Researcher: The site on this flavin reductase family protein mixes small nonpolar side chains with exposed aspartates, across strands and loops. How does a binder cover the greasy parts without stranding those charges away from water? We start from a 75-residue minibinder.

Target: MDDVTPASAPPPGAAWLRQAFRLYPSGVAIVTALTPAGPVGLTVSSLASVSAEPPVVSFSVSTATRSAGAILAAGDVAVHVLPVGRAALADAFARSGEPRFTPEQGWVVAADAPPHLPDAVVSLAGTVRQTVPVAGSTLVLVDVVATTIGPPAEPLLHLDRAYRVVGSALDREDLSR

Starting binder: MRERLIRKLIRKVEYAIRDADPRDKRKILFRIRYTRIEIKYAKKRGDTEKARRLEEELIRFARRVIRIYERKLRR

Structure prediction before any mutation:
């Protein structure tokens, strides 16, 4: 809850949109890049497929963070869809001041490429195609050049300010009616 | 064994694409760099089947790039 005063109706869009999207589940991914000052990364919950041919994905970043600017400037990125067991890693890359790219986190760091996460559910390597600034955020489109499926694992989910696990699949009978 | 072939193919790719559109060149080289990191990690972990699969994919990709761009150079 920001500086909106409760004595009047909240501004259209700000509080209502945030509240609405607490009800919208998302996956969790970390975007990484390599800069002259070293590796950078940040957690996103907005990863989306845009096109299969050509292969394009999108995500949004807040431009208030230094990591977002560094990622956009680097141009080559990797996007790592996180497994359930990596909620702590997701949190570390969502908050400032937490250690990042430690050996215990399991990153493969190279001199000429974004950090790789071998236990990601899937990793997407790509080059920024386009950015669209929208107020304090930027929509980023990425041309995907490689994908890597990691070890079998259930993906990490986010819903209503909490990290979640995947539940049971629905039966085919539930869908046929 | 395959490492020498891959390094040779990468040099041929770099030459073949030297005058390519800068964005295509960037995407081609980044795919090669990232795949090589995955191969190195798979070998370090002893996952020989994944390493072999990735090496075969990289070789096929490199040969396709060379074929395409060498035709453009001949005119």
């Amino acid at each position: 809850m920001d500086d909106v005063t409760p004595a009047s109706a909240p501004p259209p869009g700000a509080a209502w949109l945030r509240q609405a999207f607490r009800l919208y589940p998302s996956g969790v991914a970390i975007v990484t890049a390599l800069t002259p000052a070293g590796p950078v990364g940040l957690t996103v919950s907005s990863l989306a497929s845009v096109s299969a041919e050509p292969p394009v994905v999108s995500f949004s970043v807040s431009t208030a963070t230094r990591s977002a600017g560094a990622i956009l400037a680097a141009g080559d990125v990797a996007v790592h869809v996180l497994p359930v067991g990596r909620a702590a890693l997701a949190d570390a890359f969502a908050r400032s001041g937490e250690p990042r790219f430690t050996p215990e986190q399991g990153w493969v760091v190279a001199a000429d490429a974004p950090p790789h996460l071998p236990d990601a559910v899937v990793s997407l390597a790509g080059t920024v195609r386009q950015t669209v600034p929208v107020a304090g955020s930027t929509l980023v489109l990425v041309d995907v050049v490689a994908t890597t499926i990691g070890p079998p694992a259930e993906p990490l989910l986010h819903l209503d300010r909490a990290y979640r696990v995947v539940g049971s699949a629905l039966d085919r009978e539930d869908l046929s009616r | 064994m395959r490492e020498r072939l891959i390094r040779k193919l990468i040099r041929k790719v770099e030459y073949a694409i030297r005058d390519a559109d800068p964005r295509d060149k960037r995407k081609i080289l980044f795919r090669i760099r990232y795949t090589r990191i995955e191969i190195k990690y798979a070998k370090k972990r002893g996952d020989t089947e994944k390493a072999r699969r990735l090496e075969e994919e990289l070789i096929r990709f490199a040969r396709r790039v060379i074929r395409i761009y060498e035709r453009k150079l001949r005119r």

Modeller: Every structure and outcome here comes from computation, with nothing measured. The binder lays its second helix across the site, with basic residues near target D76 and D143 and bulky ones over the nonpolar surface.

Researcher: My claim is that binder swap R23E improves on the starting design. Agree or disagree?

Modeller: Disagree; it is predicted to bind worse. R23 forms a salt bridge with target D143 and hydrogen bonds to the backbone of target T127 and V128. Glutamate loses these and puts a negative charge beside D143, which probably repels it. The start remains the running best.

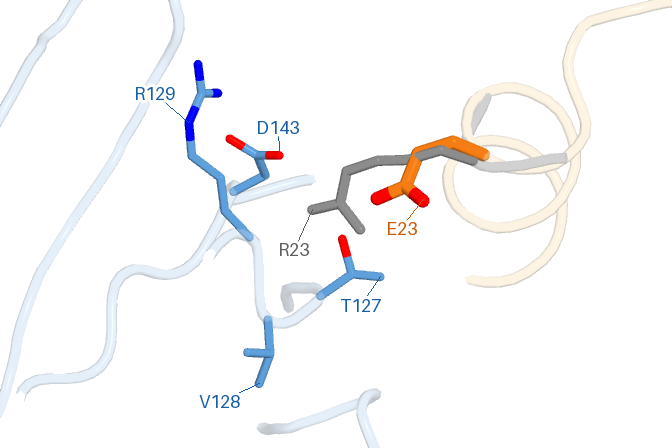
R23E near target T127, V128 and D143, with the old side chain gray, the new one orange and target residues blue. Dashes in these pictures mark polar contacts in a single prediction; the text counts only contacts that most of the models share.

Researcher: Tell me whether Y34S leaves binding better or worse.

Modeller: Far worse, in the prediction. Y34 rests against target A78, H116 and A125 and hydrogen bonds to H116. The mutant has no reliable placement on the target, plausibly because serine is too short to cover that patch.

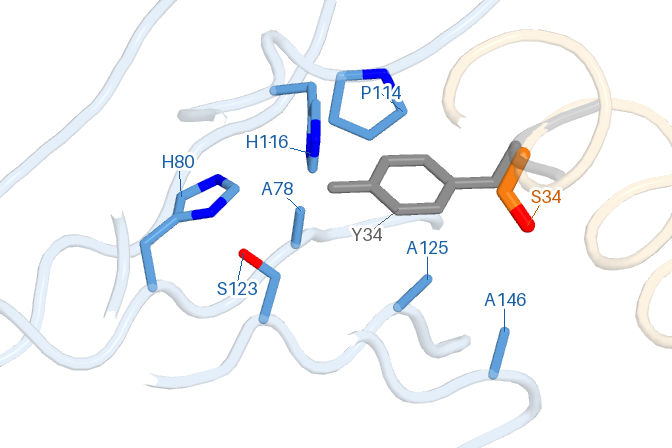
Y34S laid onto the earlier pose, with target A78, H116 and A125.

Researcher: Would K27L tighten or loosen the grip?

Modeller: Loosen it, as modelled. Leucine still touches target D143 and V145, but cannot make lysine's salt bridge to D143. Covering a carboxylate without offering a countercharge is the likely cost.

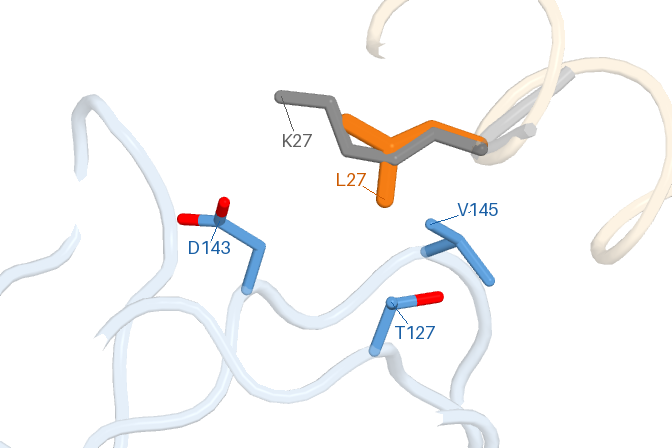
K27L beside target T127, D143 and V145.

Researcher: I wonder whether R26I makes this a weaker binder.

Modeller: Yes, much weaker by prediction. R26 pairs with target D76, hydrogen bonds to the A74 backbone and lies against G75 and T127. Isoleucine can supply neither polar interaction, which may be why no convincing bound arrangement emerges.

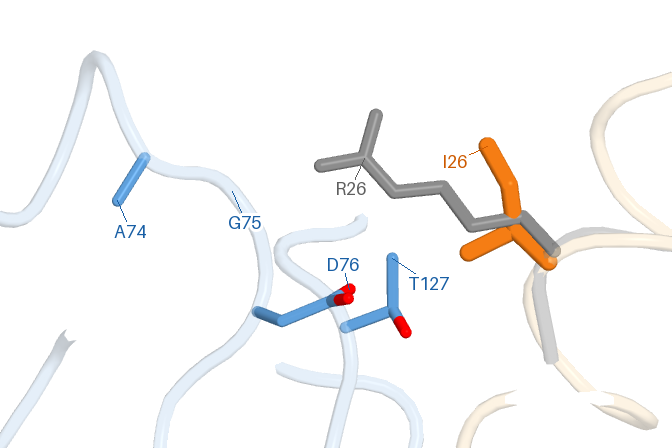
R26I laid onto the earlier pose, with target A74, G75, D76 and T127.

Researcher: After F30L, does binding go down?

Modeller: No, predicted binding goes up, and this becomes the running best. Leucine keeps the ring's contacts with target D76, P114, G126 and V145, giving up A125. Binder R23, R26 and I37 gain contacts with target T127, D76 and V108 respectively, so the smaller residue may let the helix settle better.

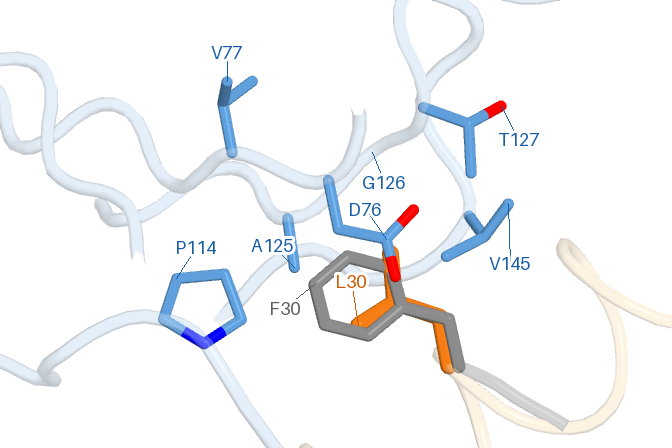
F30L among target D76, P114, G126 and V145.

Researcher: I claim R23Q+K27R+R31K+Y34H beats the running best. Do you agree?

Modeller: I disagree; it is predicted to bind far worse. Q23 loses arginine's hold on the target. R27 keeps the bridge to target D143 but approaches the like-charged R129. H34 hydrogen bonds to target T148 instead of H116 and leaves A78, while K31 gains a bond to the target's V145 backbone. No single swap can be assigned the blame.

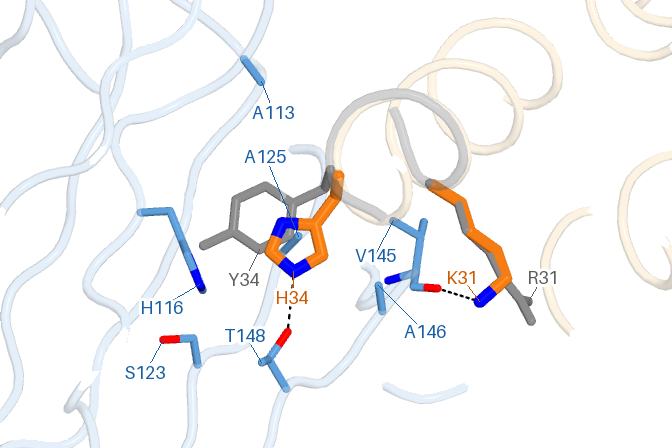
Y34H and R31K with target H116, A125, V145 and T148.

Researcher: Is binding better or worse with L30P+Y34D+I37V+E38L?

Modeller: Far worse, as computed, with no dependable pose. Proline tends to disrupt helices, and aspartate brings charge where Y34 covers target A78 and A125. Either could matter, but their effects cannot be separated from those of the other two swaps.

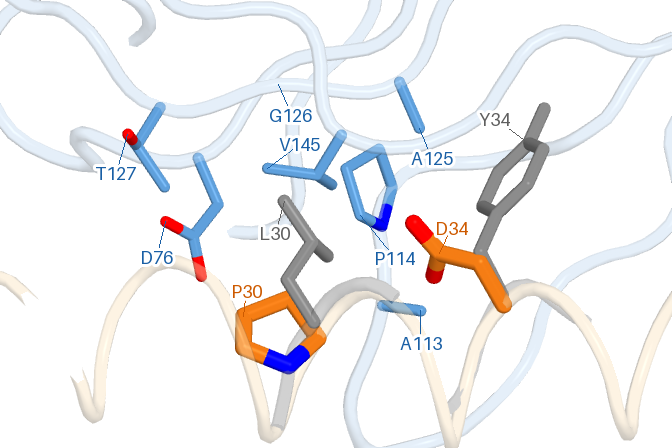
Y34D and L30P laid onto the earlier pose, with target D76, P114, A125 and V145.

Researcher: Would L30F+R31K+E38R+E55Q tighten or loosen the hold?

Modeller: Loosen it, the prediction says, and the binder sits differently. Residue 30 moves from around target D76 and V145 to V108 and P118. Residue 38 leaves target T148 to pair with D112, while binder K31 and Q55 make no lasting contact. A new salt bridge evidently need not mean a better interface.

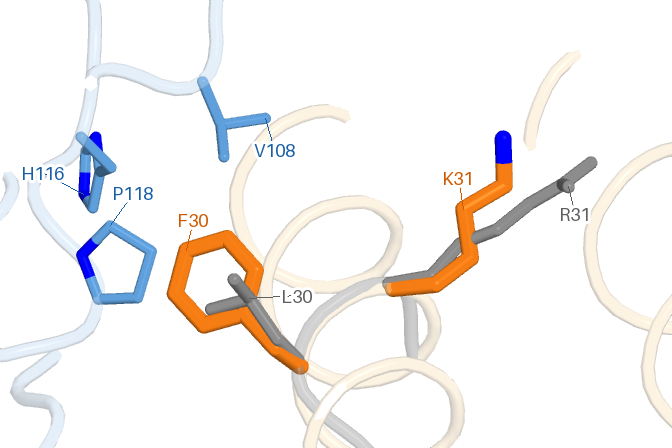
L30F and R31K with target V108, H116 and P118, the old binder laid onto the new pose.

Researcher: Might I37S make the binder weaker?

Modeller: Not weaker, about equivalent in the model. Isoleucine touches target V108, A110 and H116, whereas serine only grazes A110, and binder Y34 loses its hydrogen bond to H116. The contacts do not explain why this costs so little. The swap is not kept.

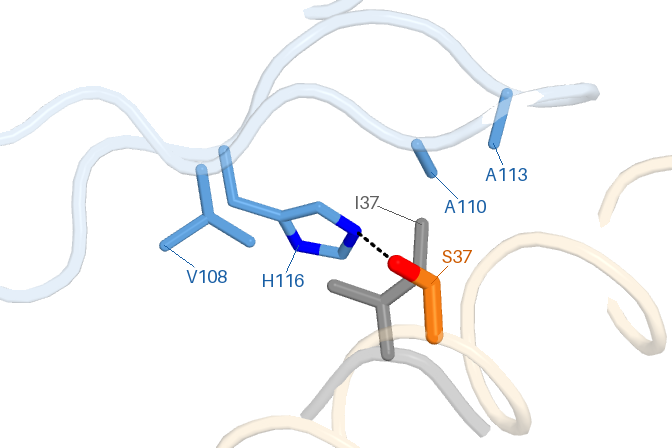
I37S near target V108, A110 and H116.

Researcher: Does binding drop after I37M?

Modeller: No, it is expected to rise, and I37M joins F30L in the running best. Methionine retains target V108, A110 and H116 and also reaches A113. Its flexible, unbranched chain probably follows this loop surface better, though binder R26 loses some packing against target D76.

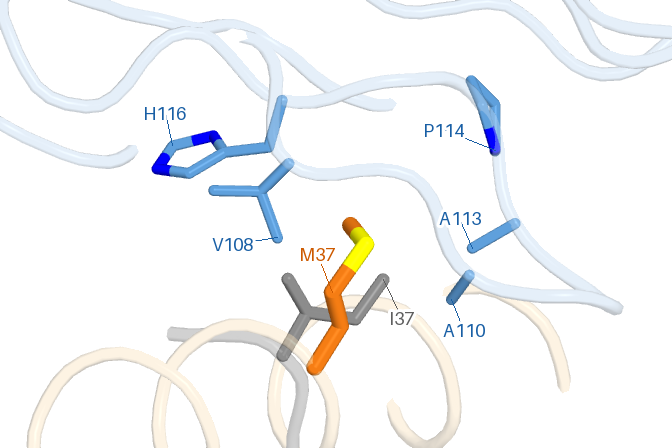
I37M with target V108, A110, A113 and H116.

Researcher: Suppose I say the Y15E+L30A+R31K+R75Q mutant binds better. Agree or disagree?

Modeller: Disagree; it is predicted to be about equal and is set aside. A30 only brushes target D76, T127 and V145, and binder R23 loses its hydrogen bonds, while K31 gains one to the target's V145 backbone. Binder positions 15 and 75 make no regular contact. Gains may offset losses, but nothing here isolates them.

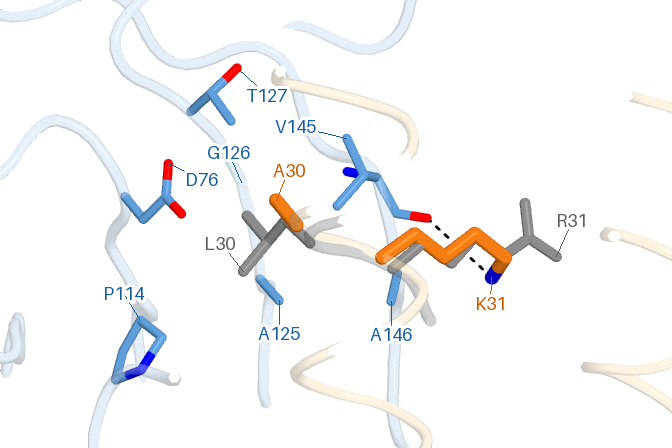
L30A and R31K beside target D76, T127 and V145.

Researcher: Tell me whether V13A makes binding better or worse.

Modeller: Neither; modelled binding looks about equal, so valine stays. This position on the binder's first helix has no stable target contact with either residue. Binder R23 loses its bonds to target T127, and binder R33 its bridge to D76, suggesting these are dispensable here.

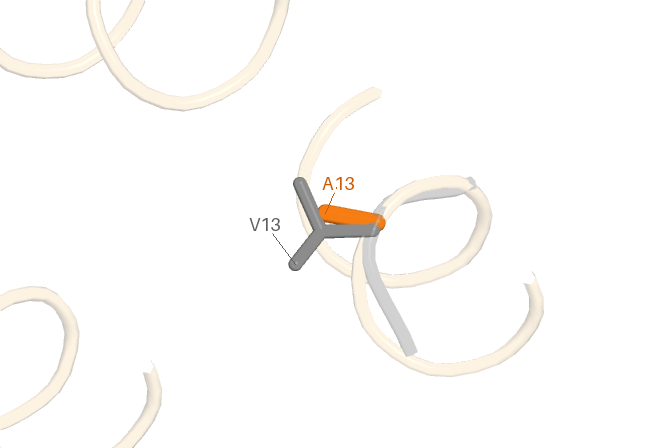
V13A, with no target residue close enough to draw.

Researcher: Would K50R tighten or loosen the grip?

Modeller: Likely neither, by prediction. From the binder's third helix, lysine skims target T148 and I149, while arginine hydrogen bonds to the I149 backbone. Such a bond may do little more than replace one to water. The running best is unchanged.

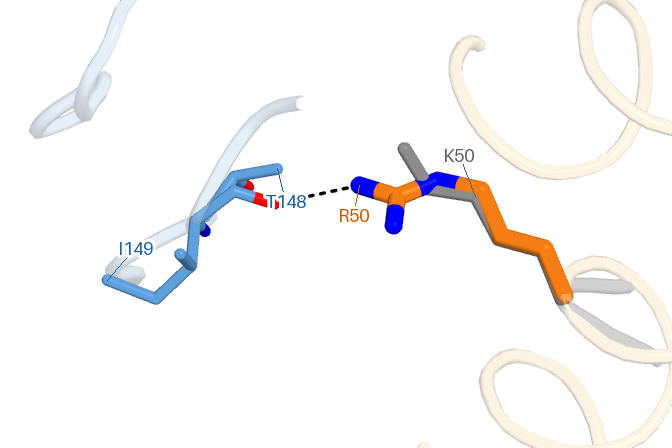
K50R near target T148 and I149.

Researcher: Can you tell me if M37Y weakens the binder?

Modeller: Yes, it is predicted to be far weaker. Tyrosine keeps target A110 and A113 and hydrogen bonds to D112, but abandons V108 and H116. Binder R33 switches its salt bridge from target D76 to D112, and binder Y34 leaves target P114. The rigid ring seems to fit poorly where methionine can bend.

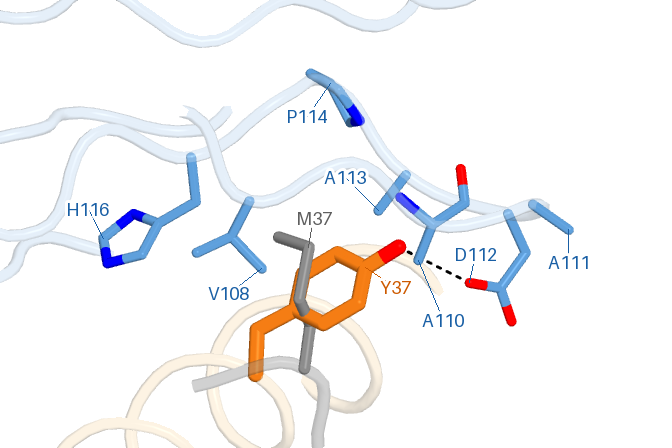
M37Y with target V108, A110, D112, A113 and H116.

Researcher: And after M37N, is binding going down?

Modeller: Yes, computed binding goes down. Asparagine also hydrogen bonds to target D112, but of methionine's packing partners it keeps only A110. Binder L30 and Y34 both lose target P114. The polar bond apparently cannot repay the lost packing, so methionine stays.

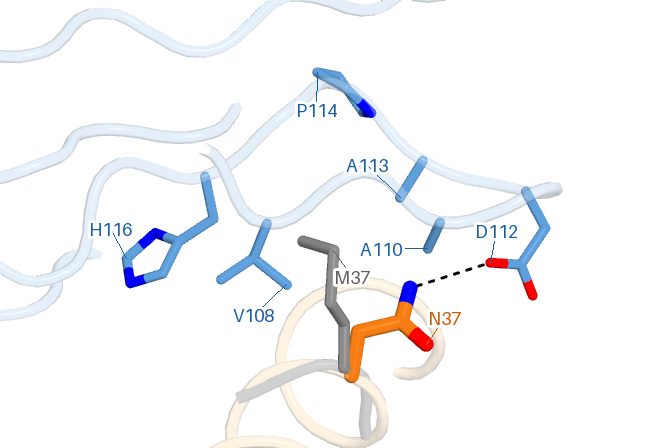
M37N near target A110, D112 and P114.

Researcher: My claim is that D21E+R31K+E38L+K50R outdoes the running best. Agree or disagree?

Modeller: Agree, it is predicted to bind better, and all four swaps carry forward. K31 adds a backbone hydrogen bond at target V145. L38 lies against target H116 and T148 as glutamate does, without the charge or the bond to T148. Binder E21 has no consistent contact, R50 just grazes target I149, and binder R23 loses its bonds to target T127. K50R alone changes little, but the credit cannot be pinned on any one swap.

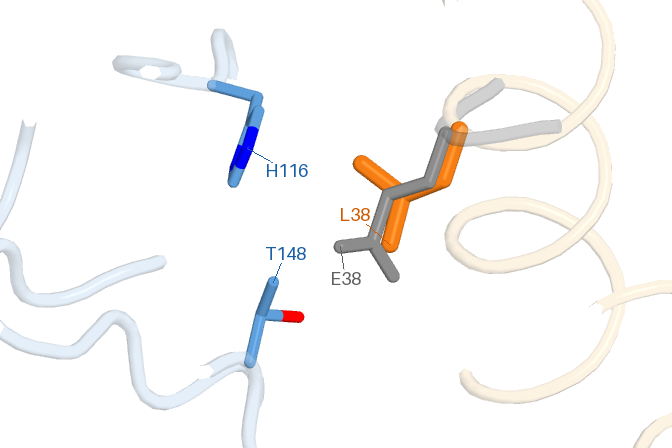
E38L beside target H116 and T148.

Researcher: Does K27S+L30Q+K31E+Y41R leave binding better or worse?

Modeller: Far worse in the prediction, and the mutant cannot be placed with confidence. In the running best, K27, L30 and K31 all meet target V145, and Y41 covers target V108 and P118. Losing that packing, along with positive charge near target D143, is a plausible cause.

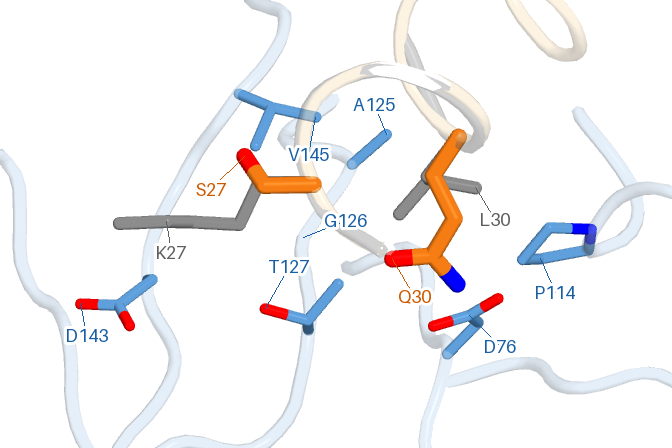
L30Q and K27S laid onto the earlier pose, with target D76, T127, D143 and V145.

Researcher: Would Y34Q tighten or loosen the hold?

Modeller: Loosen it, as modelled. Tyrosine spans target A78, P114, H116 and A125 and hydrogen bonds to H116; glutamine retains only A125. Together with the serine mutant, this suggests that a polar group cannot stand in for the broad ring.

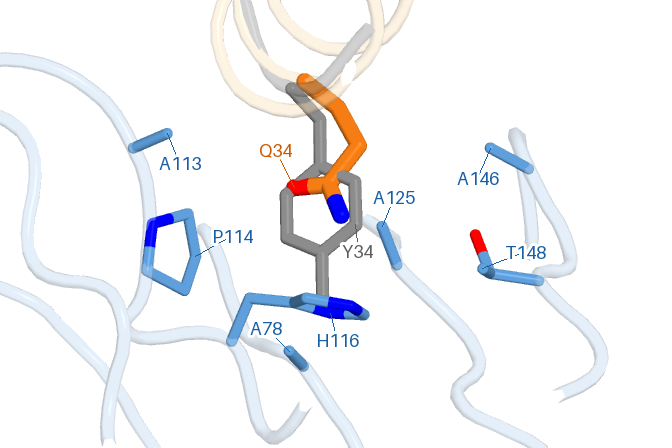
Y34Q among target A78, P114, H116 and A125.

Researcher: Which design comes out best overall?

Modeller: The one carrying D21E+F30L+R31K+I37M+E38L+K50R. It is predicted to bind far better than the start, with a confidently modelled interface.

Final binder: MRERLIRKLIRKVEYAIRDAEPRDKRKILLKIRYTRMLIKYAKKRGDTERARRLEEELIRFARRVIRIYERKLRR

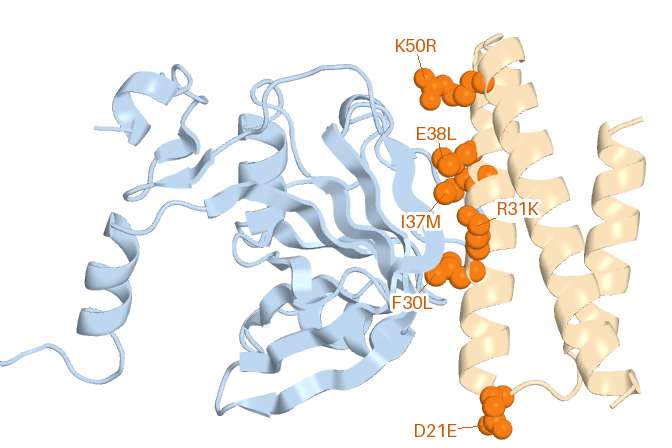
The final complex, with the target pale blue, the binder pale orange and side chains that differ from the start as orange spheres.

Researcher: So what does this target want from a binder?

Modeller: The predictions favor one helix with a basic stretch followed by mostly nonpolar packing. Binder R26 pairs with target D76, and lysine suits position 27 better than leucine beside target D143, although that salt bridge is absent from the final complex. Binder Y34 supplies a ring over target A78 and A125 and a hydrogen bond to H116.

Leucine is preferred to phenylalanine at binder position 30, and flexible methionine does best of those tried at 37, against the target loop from V108 to H116. Binder K31, R33, L38 and Y41 complete the interface at target V145, D112, T148 and P118 respectively, though none is tested alone.

The predictions argue against an acid at binder position 23, isoleucine at 26, smaller polar residues at 34, and tyrosine or asparagine at 37. Proline within the helix is suspect on general grounds. An extra hydrogen bond appears to be a poor trade when it costs well-fitted nonpolar contact.